Changing a nanobody against an excisionase family protein

The target was an excisionase family DNA binding protein from Burkholderiaceae.

Target sequence: MTVEEAAKYLFVSRSHIRVLLASGTLLEVLPGNPLGEVEVEVASVQAYRERLDAARRAWLDAQTEDNDPVRSQVLRRPPPDDS

Starting nanobody, numbered sequentially along the chain: QVQLVESGGGLVQAGGSLRLSCAVSGRTSSAYRKGWFRQAPGKEREFVATIYWISGITLYADSVKGRFTISRDTAKNMVFLQMNSLKIEDTALYYCAVRQWDYDGDDGSLRANFYWGQGTQVTVSS

Predicted structure:
Amino acid sequence: MTVEEAAKYLFVSRSHIRVLLASGTLLEVLPGNPLGEVEVEVASVQAYRERLDAARRAWLDAQTEDNDPVRSQVLRRPPPDDS
Amino acid sequence: QVQLVESGGGLVQAGGSLRLSCAVSGRTSSAYRKGWFRQAPGKEREFVATIYWISGITLYADSVKGRFTISRDTAKNMVFLQMNSLKIEDTALYYCAVRQWDYDGDDGSLRANFYWGQGTQVTVSS
């Protein structure tokens, strides 16, 4: 997928995708396009999203042990989703 | 400008070893991975190995896994390729390469570009 597509898929900026590529957290399809275009390896994007989802679930669980009913329209503060 | 100078190529017998070096200079602040490619006569340039500069994560082509090791010296801005158990089919011109984000001057967006050295010849004889 493109940098733009990865940014949309992860709900982050293109600049953040470039940071993740630079760190090796997201992988470029090797060897890389010699024409300068970046193709992000889909499996690495999906793996990163699953790590973010697991971290978000763990963060939400740590916020409360919810034994009290809370109406569905009462929103909790979401975790950061850019790392 | 990014400049790359390879060294360490030569003639070696099959089963032997060589160590390639690449000195990277110039504007490299947005270089995010560096590595090696090779091109045998009559073939397309192929990927050999890469190292992600900050994390140190390494990736290899299947044909060289277990025989070649990429490494770096961040203080000297150098990339190395240790080539062991060399085979005749490893004969090629070996290029150092840098993958770097550059601004597109017209729209201000970033582009990834490859920068290449001149290559160093590795010849493996039987």

All structures and outcomes here were computed, not measured, and real binding may differ.

The first mutant carried T50K in CDR2, where the threonine rested against target L30. Predicted affinity fell sharply, and no reliable binding arrangement emerged. A long, charged lysine probably fitted poorly against the leucine, and the starting design remained the template.

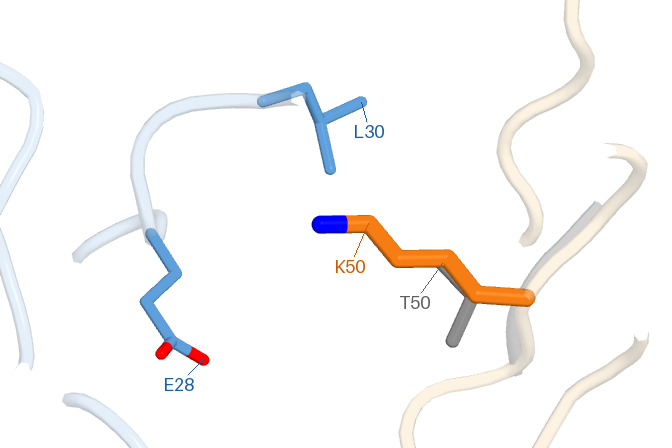
T50K is shown near target E28 and L30, with the old side chain gray, the new one orange and target residues blue. Throughout, dashed lines are the polar contacts of just the one model drawn; some don't hold up in repeat predictions, and the text doesn't count them.

L59F in CDR2 was paired with F114L in CDR3. L59 had touched target L30, and F114 had lain along target G32, N33 and P34. The mutant ranked worse. Its placement was uncertain, so either extra bulk at 59 or the missing ring at 114 could have been responsible.

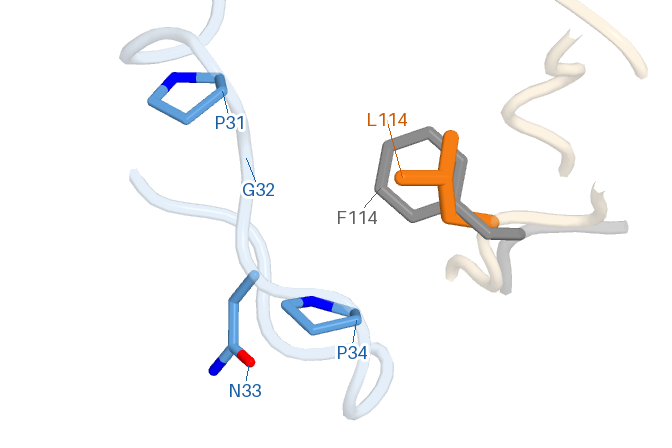
F114L is shown beside target P31, G32, N33 and P34.

R99H replaced a CDR3 arginine that formed a salt bridge with target E28 and hydrogen bonded to the target backbone at N33 and E37. The predicted loss was large, with no well-defined complex. Histidine, shorter and mostly neutral, presumably could not supply the same reach or charge.

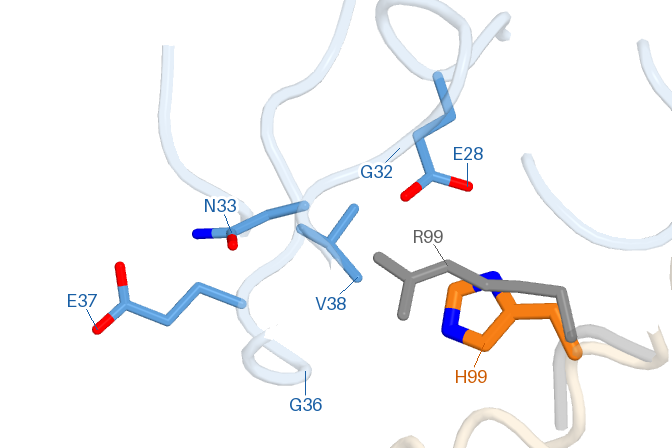
R99H is overlaid on the template's pose near target E28, N33 and E37.

The next mutant combined R99H with L59N and W101T. Besides the salt bridge, this involved the leucine on target L30 and the CDR3 tryptophan covering target R18, L21 and V38. It ranked far worse and could not be placed reliably. R99H alone had done likewise, so the effects of the two polar replacements stayed unknown.

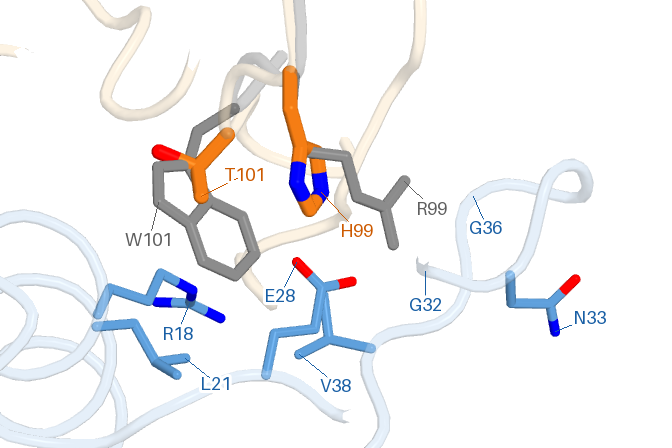
R99H and W101T are overlaid on the template's pose near target R18, L21, E28 and V38.

F114Y added a hydroxyl to the ring lying along target G32 to P34. Predicted affinity rose, and this became the template. Y114 leaned on target P31 and hydrogen bonded to its backbone, while its own backbone paired with target P34. Binder G108 gained a backbone bond to target R14 and binder S109 met target E37, although binder R33 and F47 lost their contacts with P31. A ring with a polar tip may have suited the loop's exposed backbone, at least in this background.

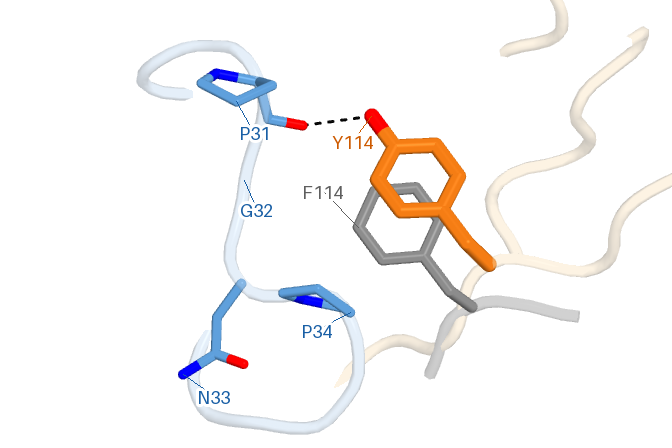
F114Y is shown against the target loop from P31 to P34.

G108L put a side chain on the CDR3 glycine whose backbone bonded to target R14. The ranking hardly moved, and glycine was kept. L108 found no lasting partner and binder S109 lost its packing on target E37, while binder R33 regained its bond to target P31. The R14 bond therefore seemed dispensable.

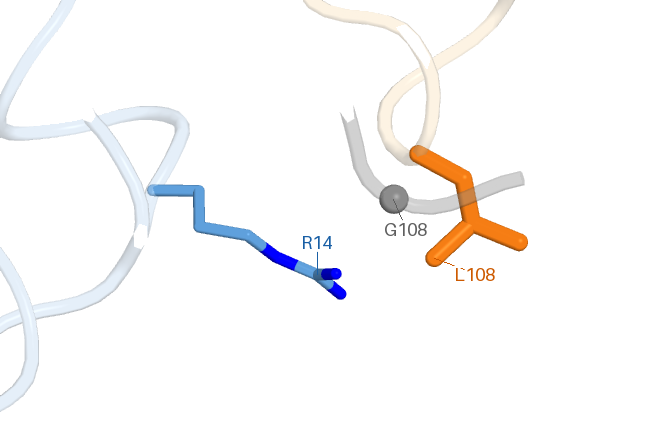
G108L is shown near target R14.

R99Q changed the arginine that now paired with target E28, touched G32 and bonded to the N33 backbone. Predicted affinity fell steeply, leaving no dependable pose. Glutamine can donate hydrogen bonds but has no charge, which pointed to the salt bridge as important.

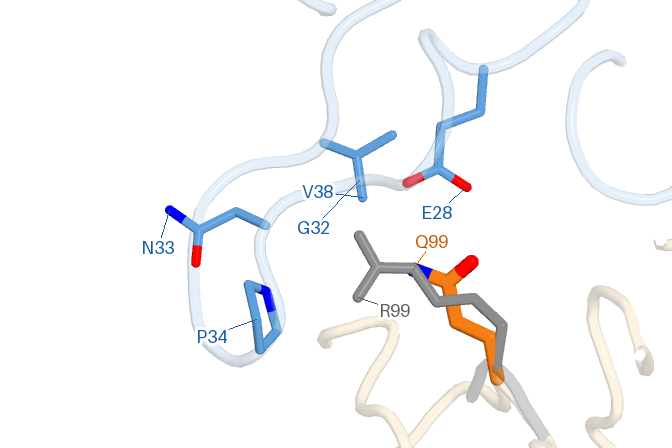
R99Q is overlaid on the template's pose near target E28, G32 and N33.

R33K, Y52R and R99W came together around target E28. R33 in CDR1 and R99 both formed salt bridges to it, while Y52 in CDR2 bonded to its backbone and lay over target G24 and L27. A large predicted loss followed, and the pose was unresolved. Disturbing the network around E28 was a plausible cause, though no single change could be blamed.

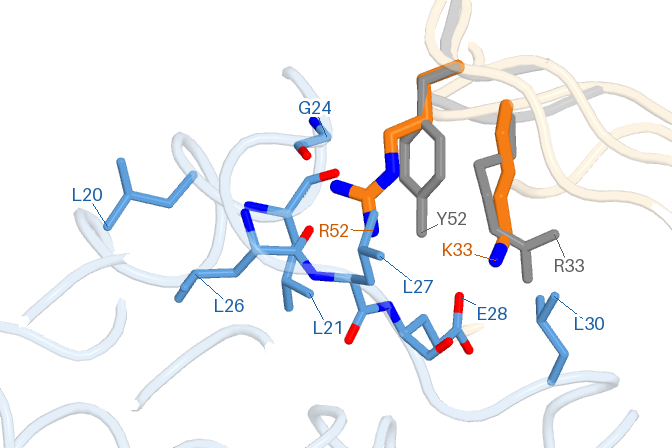
Y52R and R33K are overlaid on the template's pose near target G24, L27 and E28.

R99Y placed an aromatic ring where the arginine had met target E28, G32 and N33. The mutant ranked far worse, with no convincing complex. Like histidine and glutamine, tyrosine offered hydrogen bonding without a full positive charge, and that apparently was not enough.

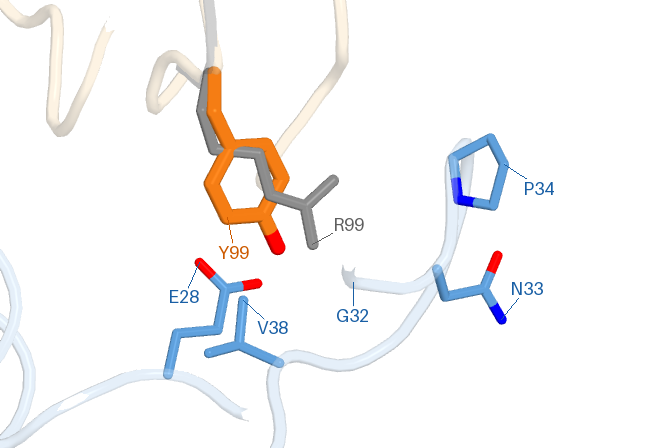
R99Y is overlaid on the template's pose beside target E28, G32 and N33.

Y32R in CDR1 accompanied G108A and R111T in CDR3. Y32 had touched target A22 and hydrogen bonded to E28, G108 had bonded to target R14, and R111 had rested on target G36 and E37. Predicted affinity fell heavily, and the binder's position became uncertain. Since 108 had tolerated leucine, the other two changes were the likelier causes.

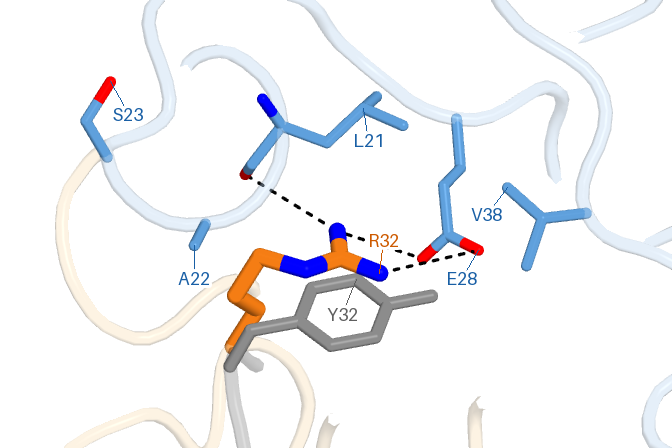
Y32R is shown near target A22 and E28.

W101F, D102L and S109P all lay in CDR3. W101 had covered target R18, L21 and V38, D102 had no regular partner, and S109 had touched and hydrogen bonded to target E37. The result was a predicted gain, and all three entered the template. F101 stayed on R18 and V38, L102 grazed target L35, and P109 sat against E37. Binder Y32 added packing on target E28, binder R33 and F47 returned to target P31, and G108 let go of R14. A more nonpolar, stiffer loop may have seated better, but the contributions were inseparable.

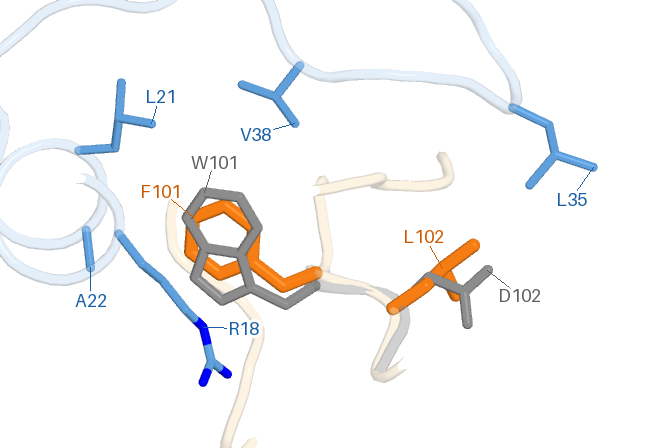
W101F and D102L are shown with target R18, L21, L35 and V38.

Next came Y103D, L110I and Y114F in CDR3. Y103 had brushed target R18, L110 had nestled among target V3, R18 and V38, and Y114 had bonded to target P31. Predicted affinity was essentially unchanged, so the template stood. D103 made no persistent contact, and I110 kept the backbone bond to V38 but stopped packing there. F114 traded the P31 bond for broader packing, and binder G108 recovered target R14. Those gains may have offset the losses, and the hydroxyl at 114 was apparently not essential here.

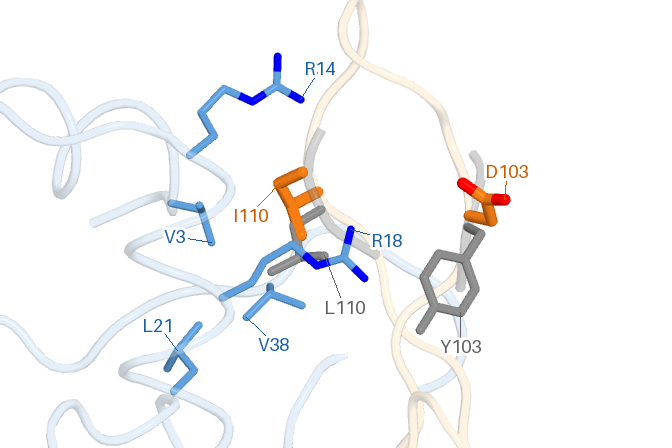
L110I and Y103D are shown with target V3, R18 and V38.

Y52A removed the CDR2 ring from a residue that lay over target G24 and L27 and bonded to the E28 backbone. This brought a large predicted loss. Alanine only skimmed target A22, S23 and G24. Binder R33 also lost its E28 salt bridge and P31 bond, and binder Y32 its packing on E28, suggesting that the ring both covered the target loop and held its neighbors in position.

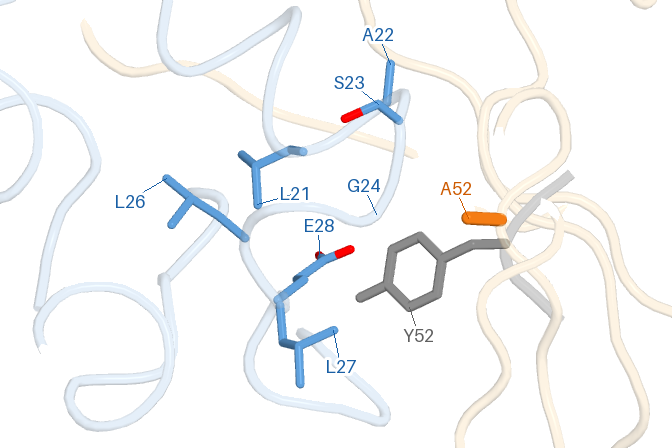
Y52A is shown beside target G24, L27 and E28.

Y103L, D106F and Y114Q changed CDR3 residues that had, respectively, brushed target R18, made a backbone bond to target R14, and engaged target P31 and P34. The mutant ranked worse. L103 settled onto R18, but F106 scarcely reached R14, Q114 held only P34, and binder Y32 no longer packed against target E28. Losing the ring at P31 was one possible cause.

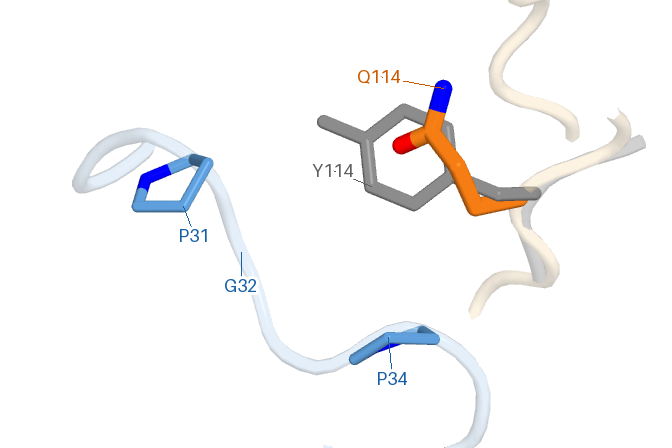
Y114Q is shown with target P31, G32 and P34.

Y52N and I57A in CDR2 were joined by R111Y. Y52 had engaged target G24, L27 and E28, I57 had touched G24, and R111 had rested on target G36. Predicted affinity fell. N52 bonded to the target A22 backbone, A57 lost contact, and Y111 spanned target G36 and E37. Binder F47 and T50 came off target L30, and binder R33 traded its P31 bond for contact with L30. New contacts at target L35 and R14 apparently did not make up for the thinner CDR2 surface.

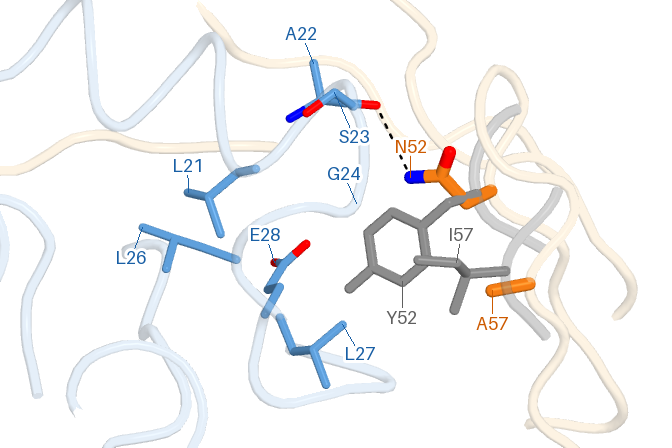
Y52N and I57A are shown near target A22, G24 and L27.

P109I and N113Y changed CDR3 residues lying against target E37 and L35, respectively. This mutant ranked better and became the template. Both new side chains kept the same partners, so the contacts did not explain the gain. Tyrosine might have covered the leucine more fully, or isoleucine relaxed the loop.

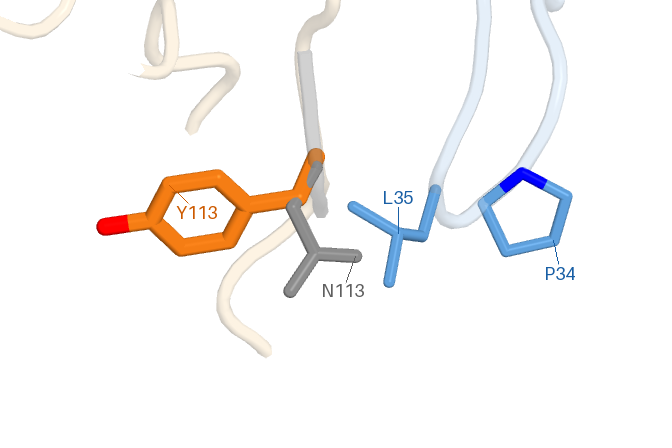
N113Y is shown beside target P34 and L35.

R33H, L110Y and Y114H were made together. R33 had bonded to target E28 and P31, L110 had sat among target V3, R18 and V38, and Y114 had bonded to target P31 and P34. Predicted affinity fell sharply. H33 managed only a hydrogen bond to E28, Y110 packed against target R14 instead of V38 while keeping its backbone bond, and H114 made only glancing contact. The lost salt bridge and looser hold on the loop probably both mattered.

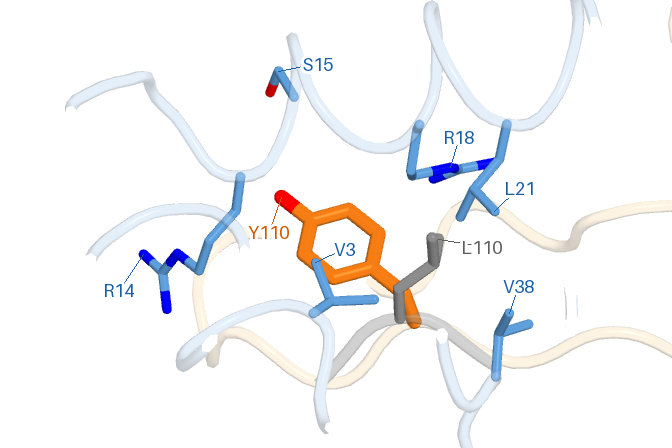
L110Y is shown among target V3, R14, R18 and V38.

I109P, L110F and Y114D altered the residues facing target E37, the V3, R18 and V38 patch, and P31 and P34, respectively. The mutant ranked far worse. P109 and F110 kept those partners, but D114 held only P34, and binder T50 left target L30 as binder R99 added packing on target E28. A short, charged aspartate likely suited the proline-rich loop poorly, although it was not tested alone.

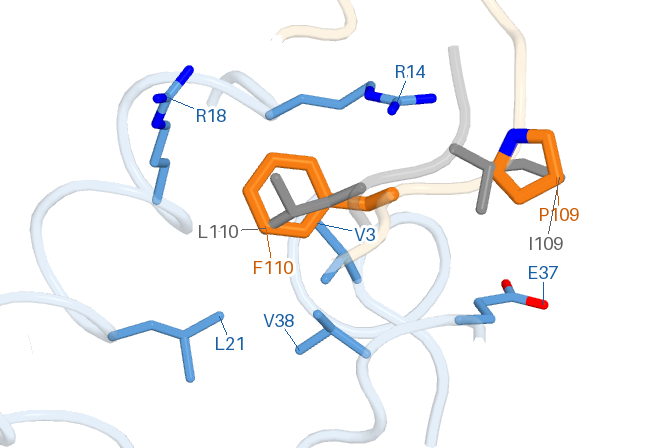
L110F and I109P are shown with target V3, R18, E37 and V38.

The best design was the template that emerged from P109I and N113Y. Relative to the start it carried W101F, D102L, S109I, N113Y and F114Y, and it ranked far better, with a moderately confident predicted interface.

Final sequence: QVQLVESGGGLVQAGGSLRLSCAVSGRTSSAYRKGWFRQAPGKEREFVATIYWISGITLYADSVKGRFTISRDTAKNMVFLQMNSLKIEDTALYYCAVRQFLYDGDDGILRAYYYWGQGTQVTVSS

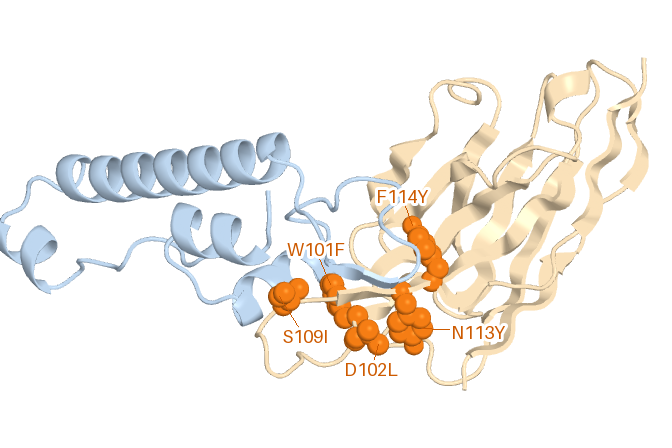
The final complex is shown with the target pale blue, the binder pale orange and side chains that differ from the start as orange spheres.

The predictions favored a binder built around target E28, with arginines at binder 33 and 99 supplying salt bridges and tyrosines at 32 and 52 adding hydrogen bonds and nearby packing. The evidence was firmest for R99 and Y52, each changed on its own. Uncharged binder F37, F47, T50 and L59 covered target L30 and P31.

In CDR3 they favored a large ring at 114 beside target P31, preferably tyrosine, and an aliphatic residue at 110 against target V3 and R18. Phenylalanine at 101 on target R18, L21 and V38, isoleucine at 109 on target E37, and L102 and Y113 around target L35 were favored too, though only in combinations. Position 108 tolerated leucine. The predictions argued against replacing R99, shrinking Y52 or putting lysine at 50 and, less directly, against smaller or charged side chains at 114.